# Side-chain replacements in an antibody Fv against a bacterial toxin

One isoleucine of this bacterial toxin, on a strand just beyond a run of acidic residues, met the starting antibody through both its backbone and its side chain.

Target sequence: MQKVDFNDVMVAINRGNILDIVHHPQRKKYPNQRIFIIQINQYAYLVPFIEDEEKIFLKTIYPSRKATKDYIINK

Starting Fv: VH: EVQLVESGGGLVQPGRSLRLSCAASGFTISESDMHWARQVPGKGLEWVSGISAEGDIIEYADSVKGRFAMSRDNAKNSLYLEMNSLRTEDTALYYCAKTREFDISSIPLGMGVWGQGTTVTVSS VL: DIQMTQSPSSLSASVGDRVTITCRASQSVSNRLSWYQQKPGKAPKLLINSFNLLFSGVPPWFSGSGSGTDFTLTISSLQPEDFATYYCQQLQGPIATFGQGTKVEIK

A model of the two together, with the target as the first chain:
């Protein structure tokens, strides 16, 4: 199984496979960070990001069993 | 701080030329697509022209094609719009604008930074 | 060239109303449609990025939806500061097209 990278994330975003955008749950530690919830191949990935006036900066990619259950399976 | 400042507007007669400038600060102008847009007072926004970040693609709205020439000077971090054969319908407030993008791709997100505009009045 | 048609061209609403503005493209623009707010005498402000992504600092009562040719900007509970003109815009590479605008006025 090939590891998901940022190119896979960009393909999914370009195809409209953004399931949700949420604030980072640790609001005190990451007050300005939001998270894309992205569907790739029937699985959900969390992609934390920050932004300014000119760019969105993607931080990393986490696969999520909970988000897959909540956003894809249990819809 | 990311800023765009337009200049070079003024009052000109039909058939004459003007050159608009847009000075960028807080970012490198060749890192994103850049645009000119205009707005007649009390009317809607109209896209005028755009240049790709790489500088290899320049496109124009049909209403200005053949009359306007957009260019960029990376050394001066500035954008230009050379407007020739001006018509009264070119009277407008002219904005330059910068797209937003993801840090890892050139896919545009929208025009996130705008200048305050420079006014061009074409009147006999 | 791609044409963008907004509907309605204007509307009157009260504070607290749900407001819906639609934008139709003459051909598919995929998810590459943005929304802008403009108040008199000011430059446009980006509200919704391409891909229906709410811009940072934009109030949560704004949302964008749709793909392909039909897009919607929703203001779920109109606030006093939201009386403005709204524009949709398609953006592909160095080419863009604005809709003609929708003016949201106080009733």
């Amino acid at each position: 199984m090939q590891k998901v990278d940022f190119n896979d994330v960009m393909v999914a975003i370009n195809r409209g496979n953004i399931l949700d955008i949420v604030h980072h749950p640790q609001r005190k530690k990451y007050p300005n960070q939001r998270i894309f919830i992205i569907q790739i191949n029937q699985y959900a990935y969390l992609v934390p990001f920050i932004e300014d006036e000119e760019k969105i900066f993607l931080k990393t990619i986490y696969p999520s069993r909970k988000a897959t259950k909540d956003y894809i399976i249990n819809k | 701080e990311v800023q765009l400042v337009e200049s070079g507007g003024g009052l000109v007669q039909p058939g004459r030329s003007l050159r608009l400038s847009c000075a960028a600060s807080g970012f490198t102008i060749s890192e994103s697509d850049m645009h000119w847009a205009r707005q007649v007072p009390g009317k809607g926004l109209e896209w005028v022209s755009g240049i790709s970040a790489e500088g290899d693609i320049i496109e124009y709205a049909d209403s200005v094609k053949g009359r306007f020439a957009m260019s960029r000077d990376n050394a001066k971090n500035s954008l230009y719009l050379e407007m020739n054969s001006l018509r009264t319908e070119d009277t407008a407030l002219y904005y330059c604008a910068k797209t937003r993008e993801f840090d890892i791709s050139s896919i545009p997100l929208g025009m996130g930074v705008w200048g305050q505009g420079t006014t061009v009045t074409v009147s006999s | 060239d791609i044409q963008m048609t907004q509907s309605p061209s204007s509307l009157s609403a009260s504070v607290g109303d749900r407001v819906t503005i639609t934008c139709r493209a003459s051909q598919s623009v995929s998810n590459r449609l943005s929304w802008y707010q403009q108040k008199p005498g000011k430059a446009p402000k980006l509200l919704i990025n391409s891909f229906n992504l709410l811009f940072s600092g934009v109030p949560p009562w704004f949302s964008g939806s749709g793909s392909g040719t039909d897009f919607t900007l929703t203001i779920s509970s109109l606030q006093p500061e939201d009386f403005a003109t709204y524009y949709c815009q398609q953006l592909q590479g160095p080419i863009a097209t604005f809709g003609q605008g929708t003016k949201v006025e106080i009733k």

All structures and outcomes here were computed, and none was checked by experiment. Antibody residues are marked HC (heavy chain) or LC (light chain), and unmarked residues belong to the toxin. Numbering is sequential along each chain.

That isoleucine, Ile56, lay between the acidic stretch Glu51 to Glu54 and a hydrophobic patch including Met10, Ile13, Phe36 and Leu58. Each candidate was compared with the template, the best design up to that point.

## HC Leu109Phe and LC Ser56Asn

HC Leu109 rested against Ile56, and LC Ser56 against Glu51. Edited at both positions, the Fv was predicted to bind less strongly, and the template stayed. No reliable pose emerged, so the cause was unclear, though a rigid ring may have fitted poorly beside Ile56.

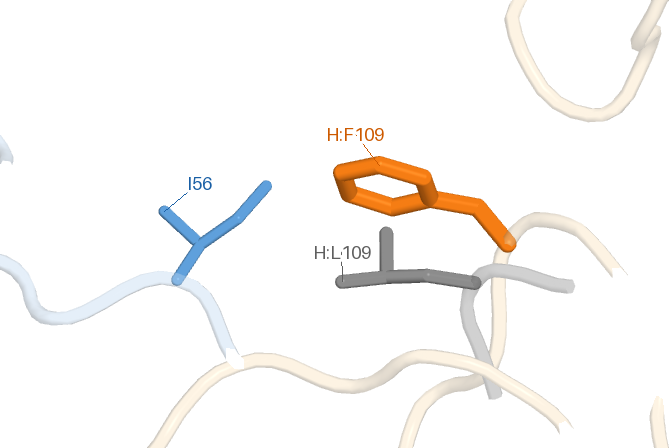
HC Leu109Phe is shown near Ile56, with the old side chain gray, the new one orange and the toxin's residues blue. In every panel, a dashed line is a polar contact in that particular model; the description keeps to bonds found in a majority of the models.

## HC Glu101Thr, LC Arg32Tyr and LC Phe55Gln

HC Glu101 paired its backbone with those of Glu54 and Ile56, LC Arg32 hydrogen-bonded to Asn14, and LC Phe55 grazed Arg34 and Glu51. With these replacements, predicted binding was greatly enhanced, and the candidate became the template.

Each new residue kept its predecessor's contacts, while HC Lys98 gained a salt bridge to Glu54. Threonine suits an extended backbone and removed a negative charge near the acidic stretch. That may have helped, but no replacement was tried alone.

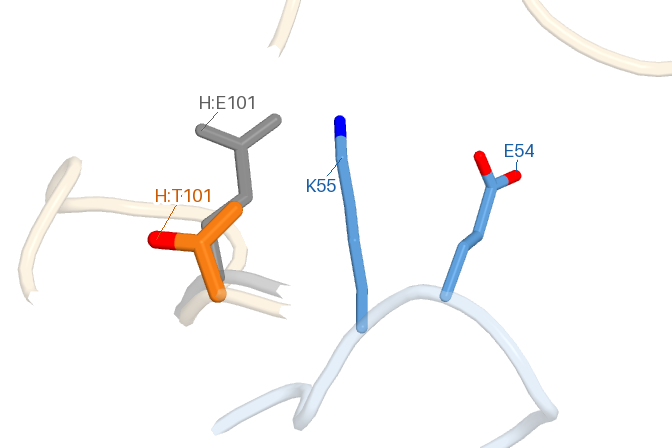
HC Glu101Thr is shown with Glu54 and Lys55.

## HC Val113Met and LC Leu53Tyr

HC Val113 lay at the fringe of Glu53, and LC Leu53 leaned on Ile21. Once the Fv acquired both replacements, the modelled complex was far less stable, and the candidate was dropped.

The methionine reached Glu53. The tyrosine touched Ile21, Arg34, Phe36 and Ile56 and hydrogen-bonded to Glu51. These added contacts did not explain the loss, though crowding was possible.

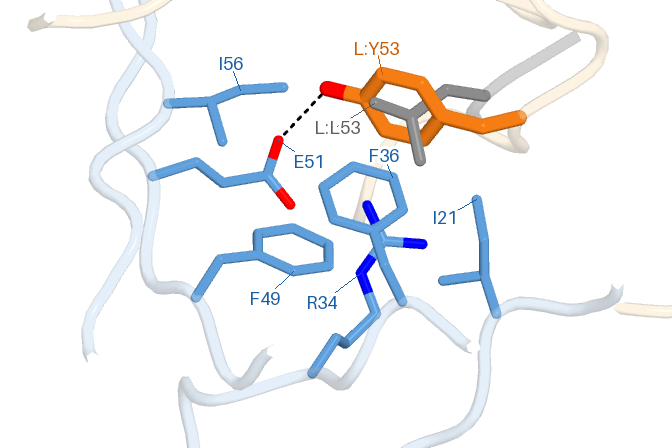
LC Leu53Tyr is shown among Ile21, Arg34, Phe36, Glu51 and Ile56.

## HC Leu109Tyr and HC Gly112Arg

HC Leu109 contacted Ile56, while HC Gly112 only brushed Glu53. This pair was expected to weaken the complex severely and was not kept.

The candidate had no trustworthy pose. Both aromatics tried at HC 109 had now appeared in losing candidates, hinting at limited room, but replacing a glycine could also have distorted the loop.

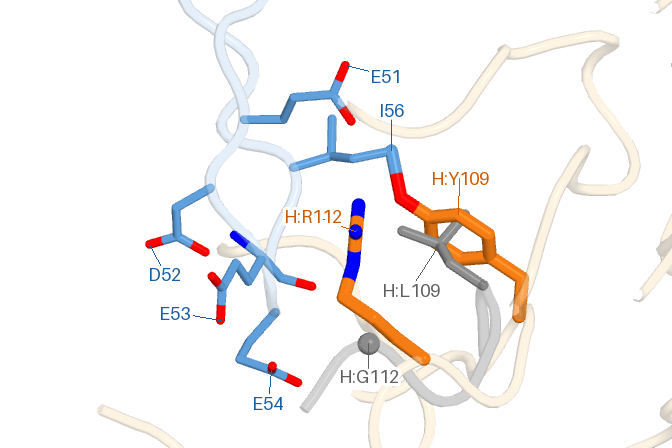
HC Gly112Arg and HC Leu109Tyr are shown with Glu51 to Glu54 and Ile56.

## LC Leu53Ile and LC Gln55Arg

LC Leu53 sat against Ile21, and LC Gln55 skimmed Arg34 and Glu51. With both replaced, the Fv was predicted to bind much more avidly, and it became the template.

The isoleucine spanned Ile18, Ile21 and Phe36, the arginine formed a salt bridge with Glu53, and LC Ser56 gained a backbone hydrogen bond to Glu51. A closer hydrophobic fit and a complementary charge plausibly outweighed the contacts lost by HC Ile107 and LC Phe51.

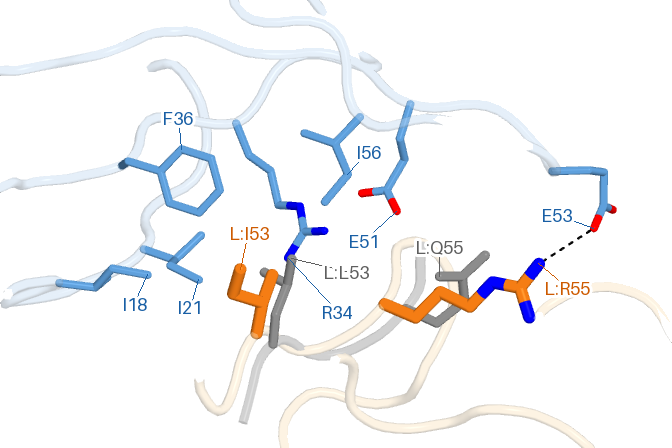
LC Leu53Ile and LC Gln55Arg are shown with Ile18, Ile21, Phe36, Glu51 and Glu53.

## HC Asp103Glu, LC Leu54Val and LC Ser56His

HC Asp103 lay on Phe57 and hydrogen-bonded to the backbones of Ile56 and Leu58. LC Leu54 and LC Ser56 bonded through their backbones to Arg34 and Glu51, respectively. Edited this way, the Fv was predicted to bind about as strongly, so the template stayed.

The bond to Leu58 disappeared, as did HC Ile104's contact there. The bonds made by the antibody's backbone survived, probably because they depended little on the side chains.

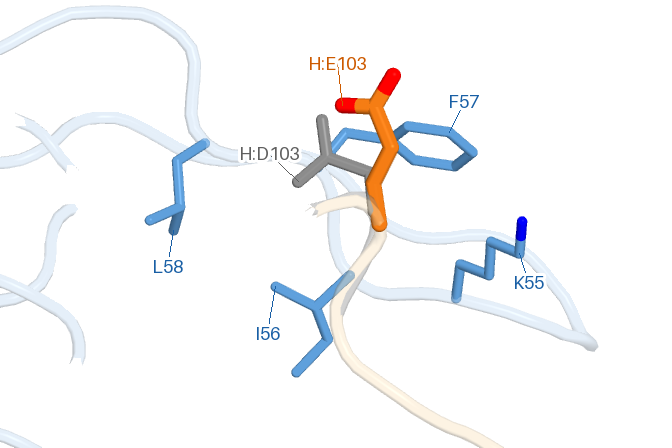
HC Asp103Glu is shown beside Lys55, Ile56, Phe57 and Leu58.

## HC Thr99His and HC Phe102Ile

HC Thr99 scarcely reached Glu54, whereas HC Phe102 nestled among Met10, Ile13, Phe36, Ile56 and Leu58. With these replacements, computed binding was sharply reduced, and the candidate was discarded.

The isoleucine no longer reached Phe36 or Ile56, and HC Asp103 and HC Ile104 lost hold of Leu58. An underfilled patch was a likely cause, although the histidine, still peripheral, could have contributed.

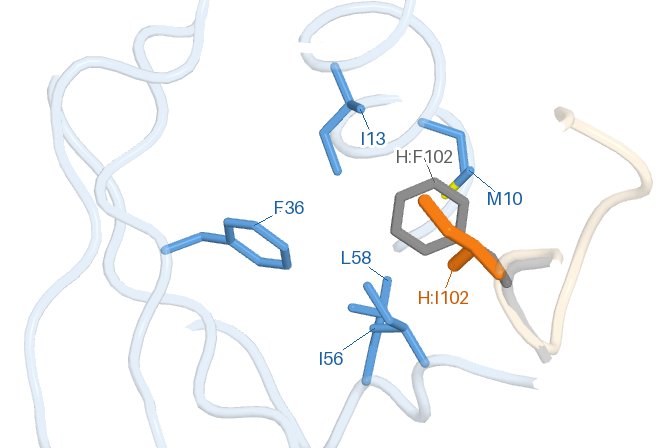
HC Phe102Ile is shown among Met10, Ile13, Phe36, Ile56 and Leu58.

## LC Tyr32Arg and LC Leu54Phe

LC Tyr32 hydrogen-bonded to Asn14, and the backbone of LC Leu54 to Arg34. After both replacements, the modelled complex was about as stable as before, and the template stood.

The restored arginine made no lasting contact, suggesting that the Asn14 bond mattered little here. The phenylalanine kept the backbone bond, as valine had.

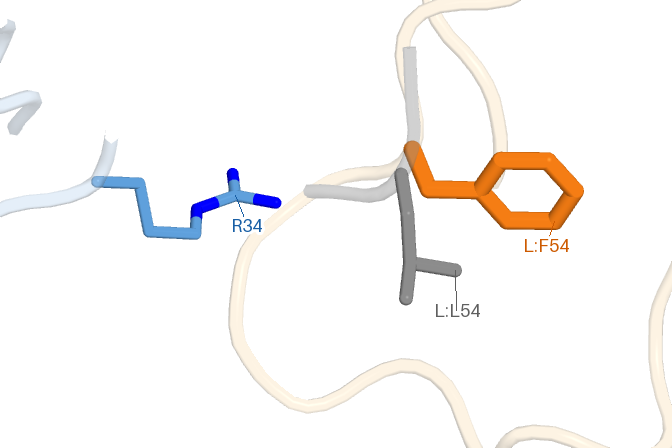
LC Leu54Phe is shown next to Arg34.

## HC Asp103His and HC Ser105Gly

HC Asp103 ran along Ile56, Phe57 and Leu58, and HC Ser105 lightly touched Met10. The pair was expected to leave the complex's stability essentially unchanged and was not adopted.

The histidine preserved the hydrogen bonds and added packing against Phe6 and Leu58, while the glycine lost touch with the toxin. A negative charge at HC 103 therefore seemed dispensable.

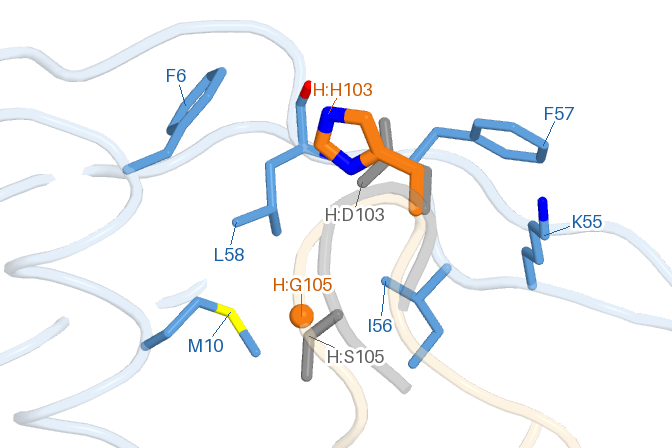
HC Asp103His and HC Ser105Gly are shown with Phe6, Met10, Ile56, Phe57 and Leu58.

## LC Asn31Gly, LC Phe51Trp and LC Arg55Lys

LC Asn31 bonded to the backbone of Asn14, LC Phe51 covered Ile13 and Asn14, and LC Arg55 paired with Glu53. With all three replaced, the Fv was predicted to bind less avidly, and the template was retained.

The tryptophan covered the same residues, but the glycine lost the hydrogen bond and the shorter lysine lost the salt bridge. Either loss could have been responsible.

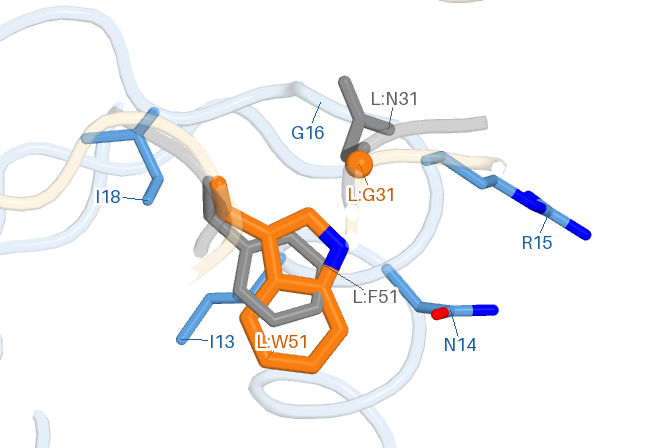
LC Phe51Trp and LC Asn31Gly are shown near Ile13, Asn14 and Ile18.

## HC Phe102Leu and LC Ile53Phe

HC Phe102 filled the hydrophobic patch, and LC Ile53 adjoined it at Ile18, Ile21 and Phe36. Edited at both sites, the Fv was predicted to bind far less strongly and was set aside.

No dependable pose was found. The result echoed earlier losses with a smaller residue at HC 102 and a ring at LC 53, suggesting that these shapes were not interchangeable.

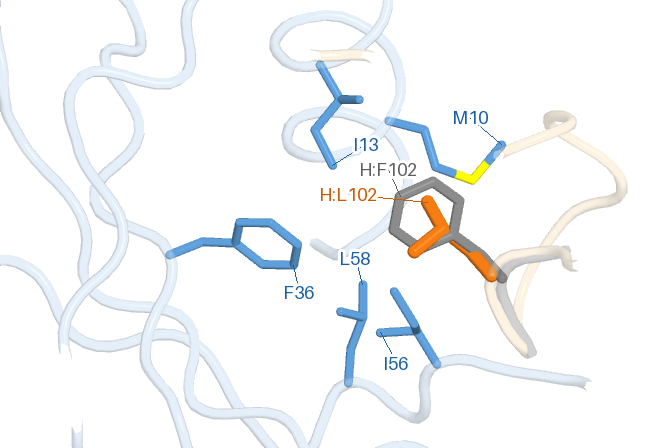
HC Phe102Leu is shown with Met10, Ile13, Phe36, Ile56 and Leu58.

## HC Arg100Met and LC Arg55Gln

HC Arg100 formed a salt bridge with Glu51, bonded to the backbones of Asp52 and Glu53, and lay against Glu53 and Glu54. LC Arg55 paired with Glu53. With both replaced, predicted binding was greatly reduced, and the template stayed.

The methionine lay along Glu53, Glu54 and Lys55 without polar bonds. The glutamine made only glancing contacts, and LC Ser56 lost its bond to Glu51. Removing two positive charges from this acidic surface probably accounted for the decline.

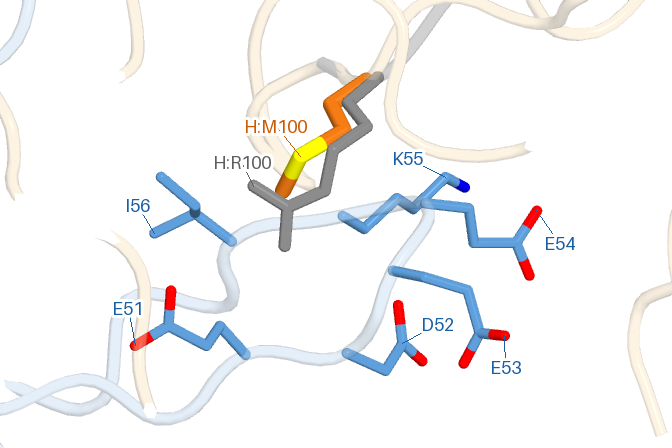
HC Arg100Met is shown against the stretch from Glu51 to Ile56.

## HC Thr99His and LC Ser56Arg

HC Thr99 grazed Glu54, and LC Ser56 held Glu51 by packing and a backbone bond. Once the Fv acquired this pair, the computed complex was much less stable, and the candidate was dropped.

The contacts were unchanged and offered no explanation. Histidine at HC 99 had now featured in two large losses, so it may have disturbed the loop from within.

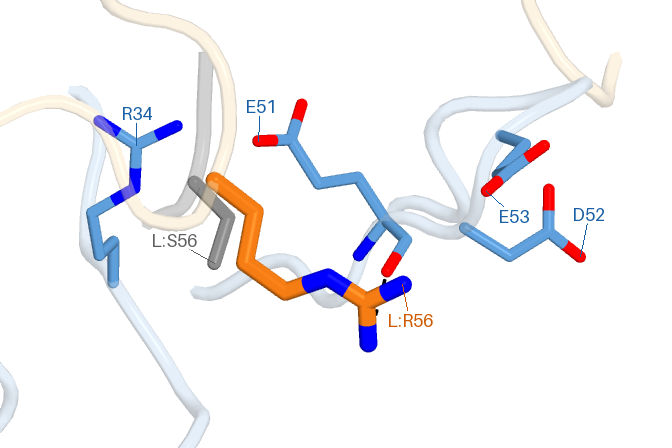
LC Ser56Arg is shown with Arg34, Glu51, Asp52 and Glu53.

## HC Thr99Ile and HC Ile104Val

HC Thr99 sat at the edge of Glu54, and HC Ile104 rested on Phe6, Met10 and Leu58. These replacements were expected to strengthen the complex, and the candidate became the template.

Both new residues kept the old contacts, and HC Ser105 settled against Met10. Each retained a β-branched side chain, so a subtle improvement in loop fit was plausible, though the contacts did not settle the cause.

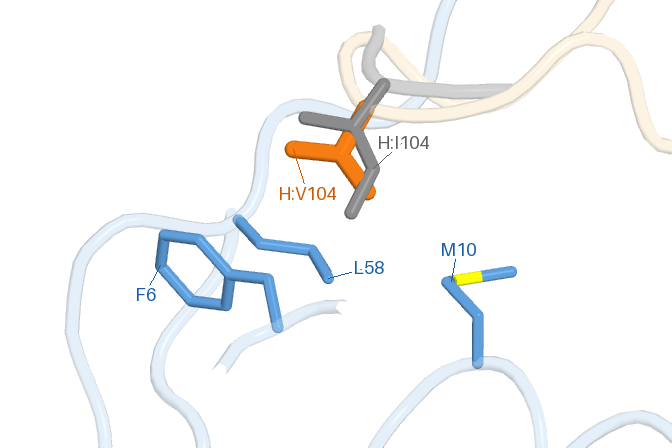
HC Ile104Val is shown with Phe6, Met10 and Leu58.

## HC Ile107Asn and LC Arg55Gln

HC Ile107 brushed Met10. In this template, LC Arg55 only skimmed Arg34, Glu51 and Glu53. With both replaced, the Fv was predicted to bind far less avidly and was not kept.

The asparagine packed against Met10 and bonded to Asn14, while LC Tyr32 lost its own bond to Asn14. The glutamine merely grazed Arg34. The arginine's charge may have mattered even without a steady salt bridge, or a polar residue may have suited Met10 poorly.

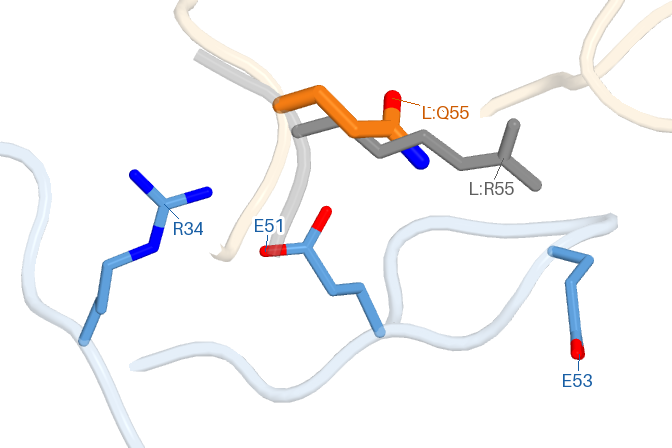
LC Arg55Gln is shown near Arg34, Glu51 and Glu53.

## HC Arg100Gln and HC Asp103Phe

HC Arg100 gripped the acidic stretch, and HC Asp103 followed the strand from Ile56 to Leu58. Edited at both positions, the Fv was predicted to bind much less strongly, and the template remained.

The glutamine hydrogen-bonded to Glu51 and Asp52 but could not form the salt bridge. The phenylalanine lay on Lys55 and Phe57 and kept the Ile56 pairing, but it and HC Val104 both lost Leu58. Since HC 103 had tolerated other replacements, the missing charge at HC 100 was the likelier cause.

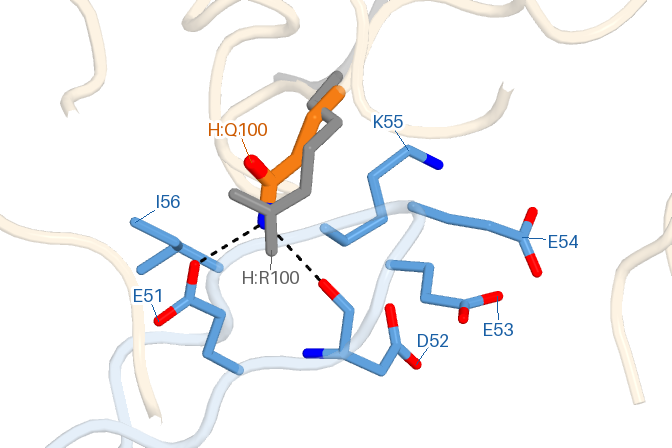
HC Arg100Gln is shown with the residues from Glu51 to Ile56.

## HC Lys98Pro and HC Thr101Glu

HC Lys98 formed a salt bridge with Glu54, and HC Thr101 paired backbones with Glu54 and Ile56. With these replacements, predicted binding was severely reduced, and the template was kept.

No credible pose resulted. Glutamate at HC 101 had allowed one in the starting design, so the proline may have bent the loop's base. Both replacements also made the loop less positive beside the acidic stretch.

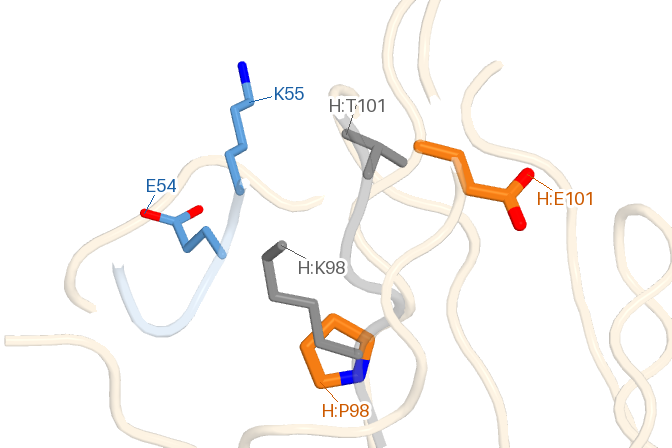
HC Thr101Glu and HC Lys98Pro are shown near Glu54 and Lys55, with the candidate laid onto the template's pose.

## The resulting design

The best design carried HC Thr99Ile, HC Glu101Thr, HC Ile104Val, LC Arg32Tyr, LC Leu53Ile and LC Phe55Arg. It had a confidently modelled interface and was predicted to bind far better than the starting Fv.

Final Fv: VH: EVQLVESGGGLVQPGRSLRLSCAASGFTISESDMHWARQVPGKGLEWVSGISAEGDIIEYADSVKGRFAMSRDNAKNSLYLEMNSLRTEDTALYYCAKIRTFDVSSIPLGMGVWGQGTTVTVSS VL: DIQMTQSPSSLSASVGDRVTITCRASQSVSNYLSWYQQKPGKAPKLLINSFNILRSGVPPWFSGSGSGTDFTLTISSLQPEDFATYYCQQLQGPIATFGQGTKVEIK

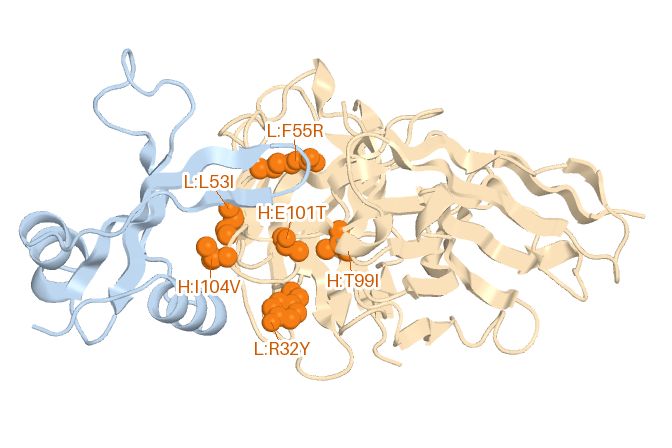
The final complex is shown with the toxin pale blue, the Fv pale orange and the side chains that differ from the start as orange spheres.

## What the toxin asked of a binder

The predictions favored a CDR-H3 that paired backbones with Glu54 and Ile56 through HC 101 and HC 103, with threonine at HC 101. On the hydrophobic side, they favored phenylalanine at HC 102, a compact aliphatic residue at HC 104, leucine at HC 109 and isoleucine at LC 53. Facing Glu51 to Glu54, they favored lysine at HC 98 and arginine at HC 100 and LC 55. LC 54, which bound through its backbone, tolerated varied side chains.

The predictions argued against shrinking HC 102, placing rings at HC 109 or LC 53, introducing histidine at HC 99 or proline at HC 98, and removing those positive charges. Extra arginines at HC 112 or LC 56 also appeared only in losing candidates. Because replacements always came in groups, each of these preferences remained an inference.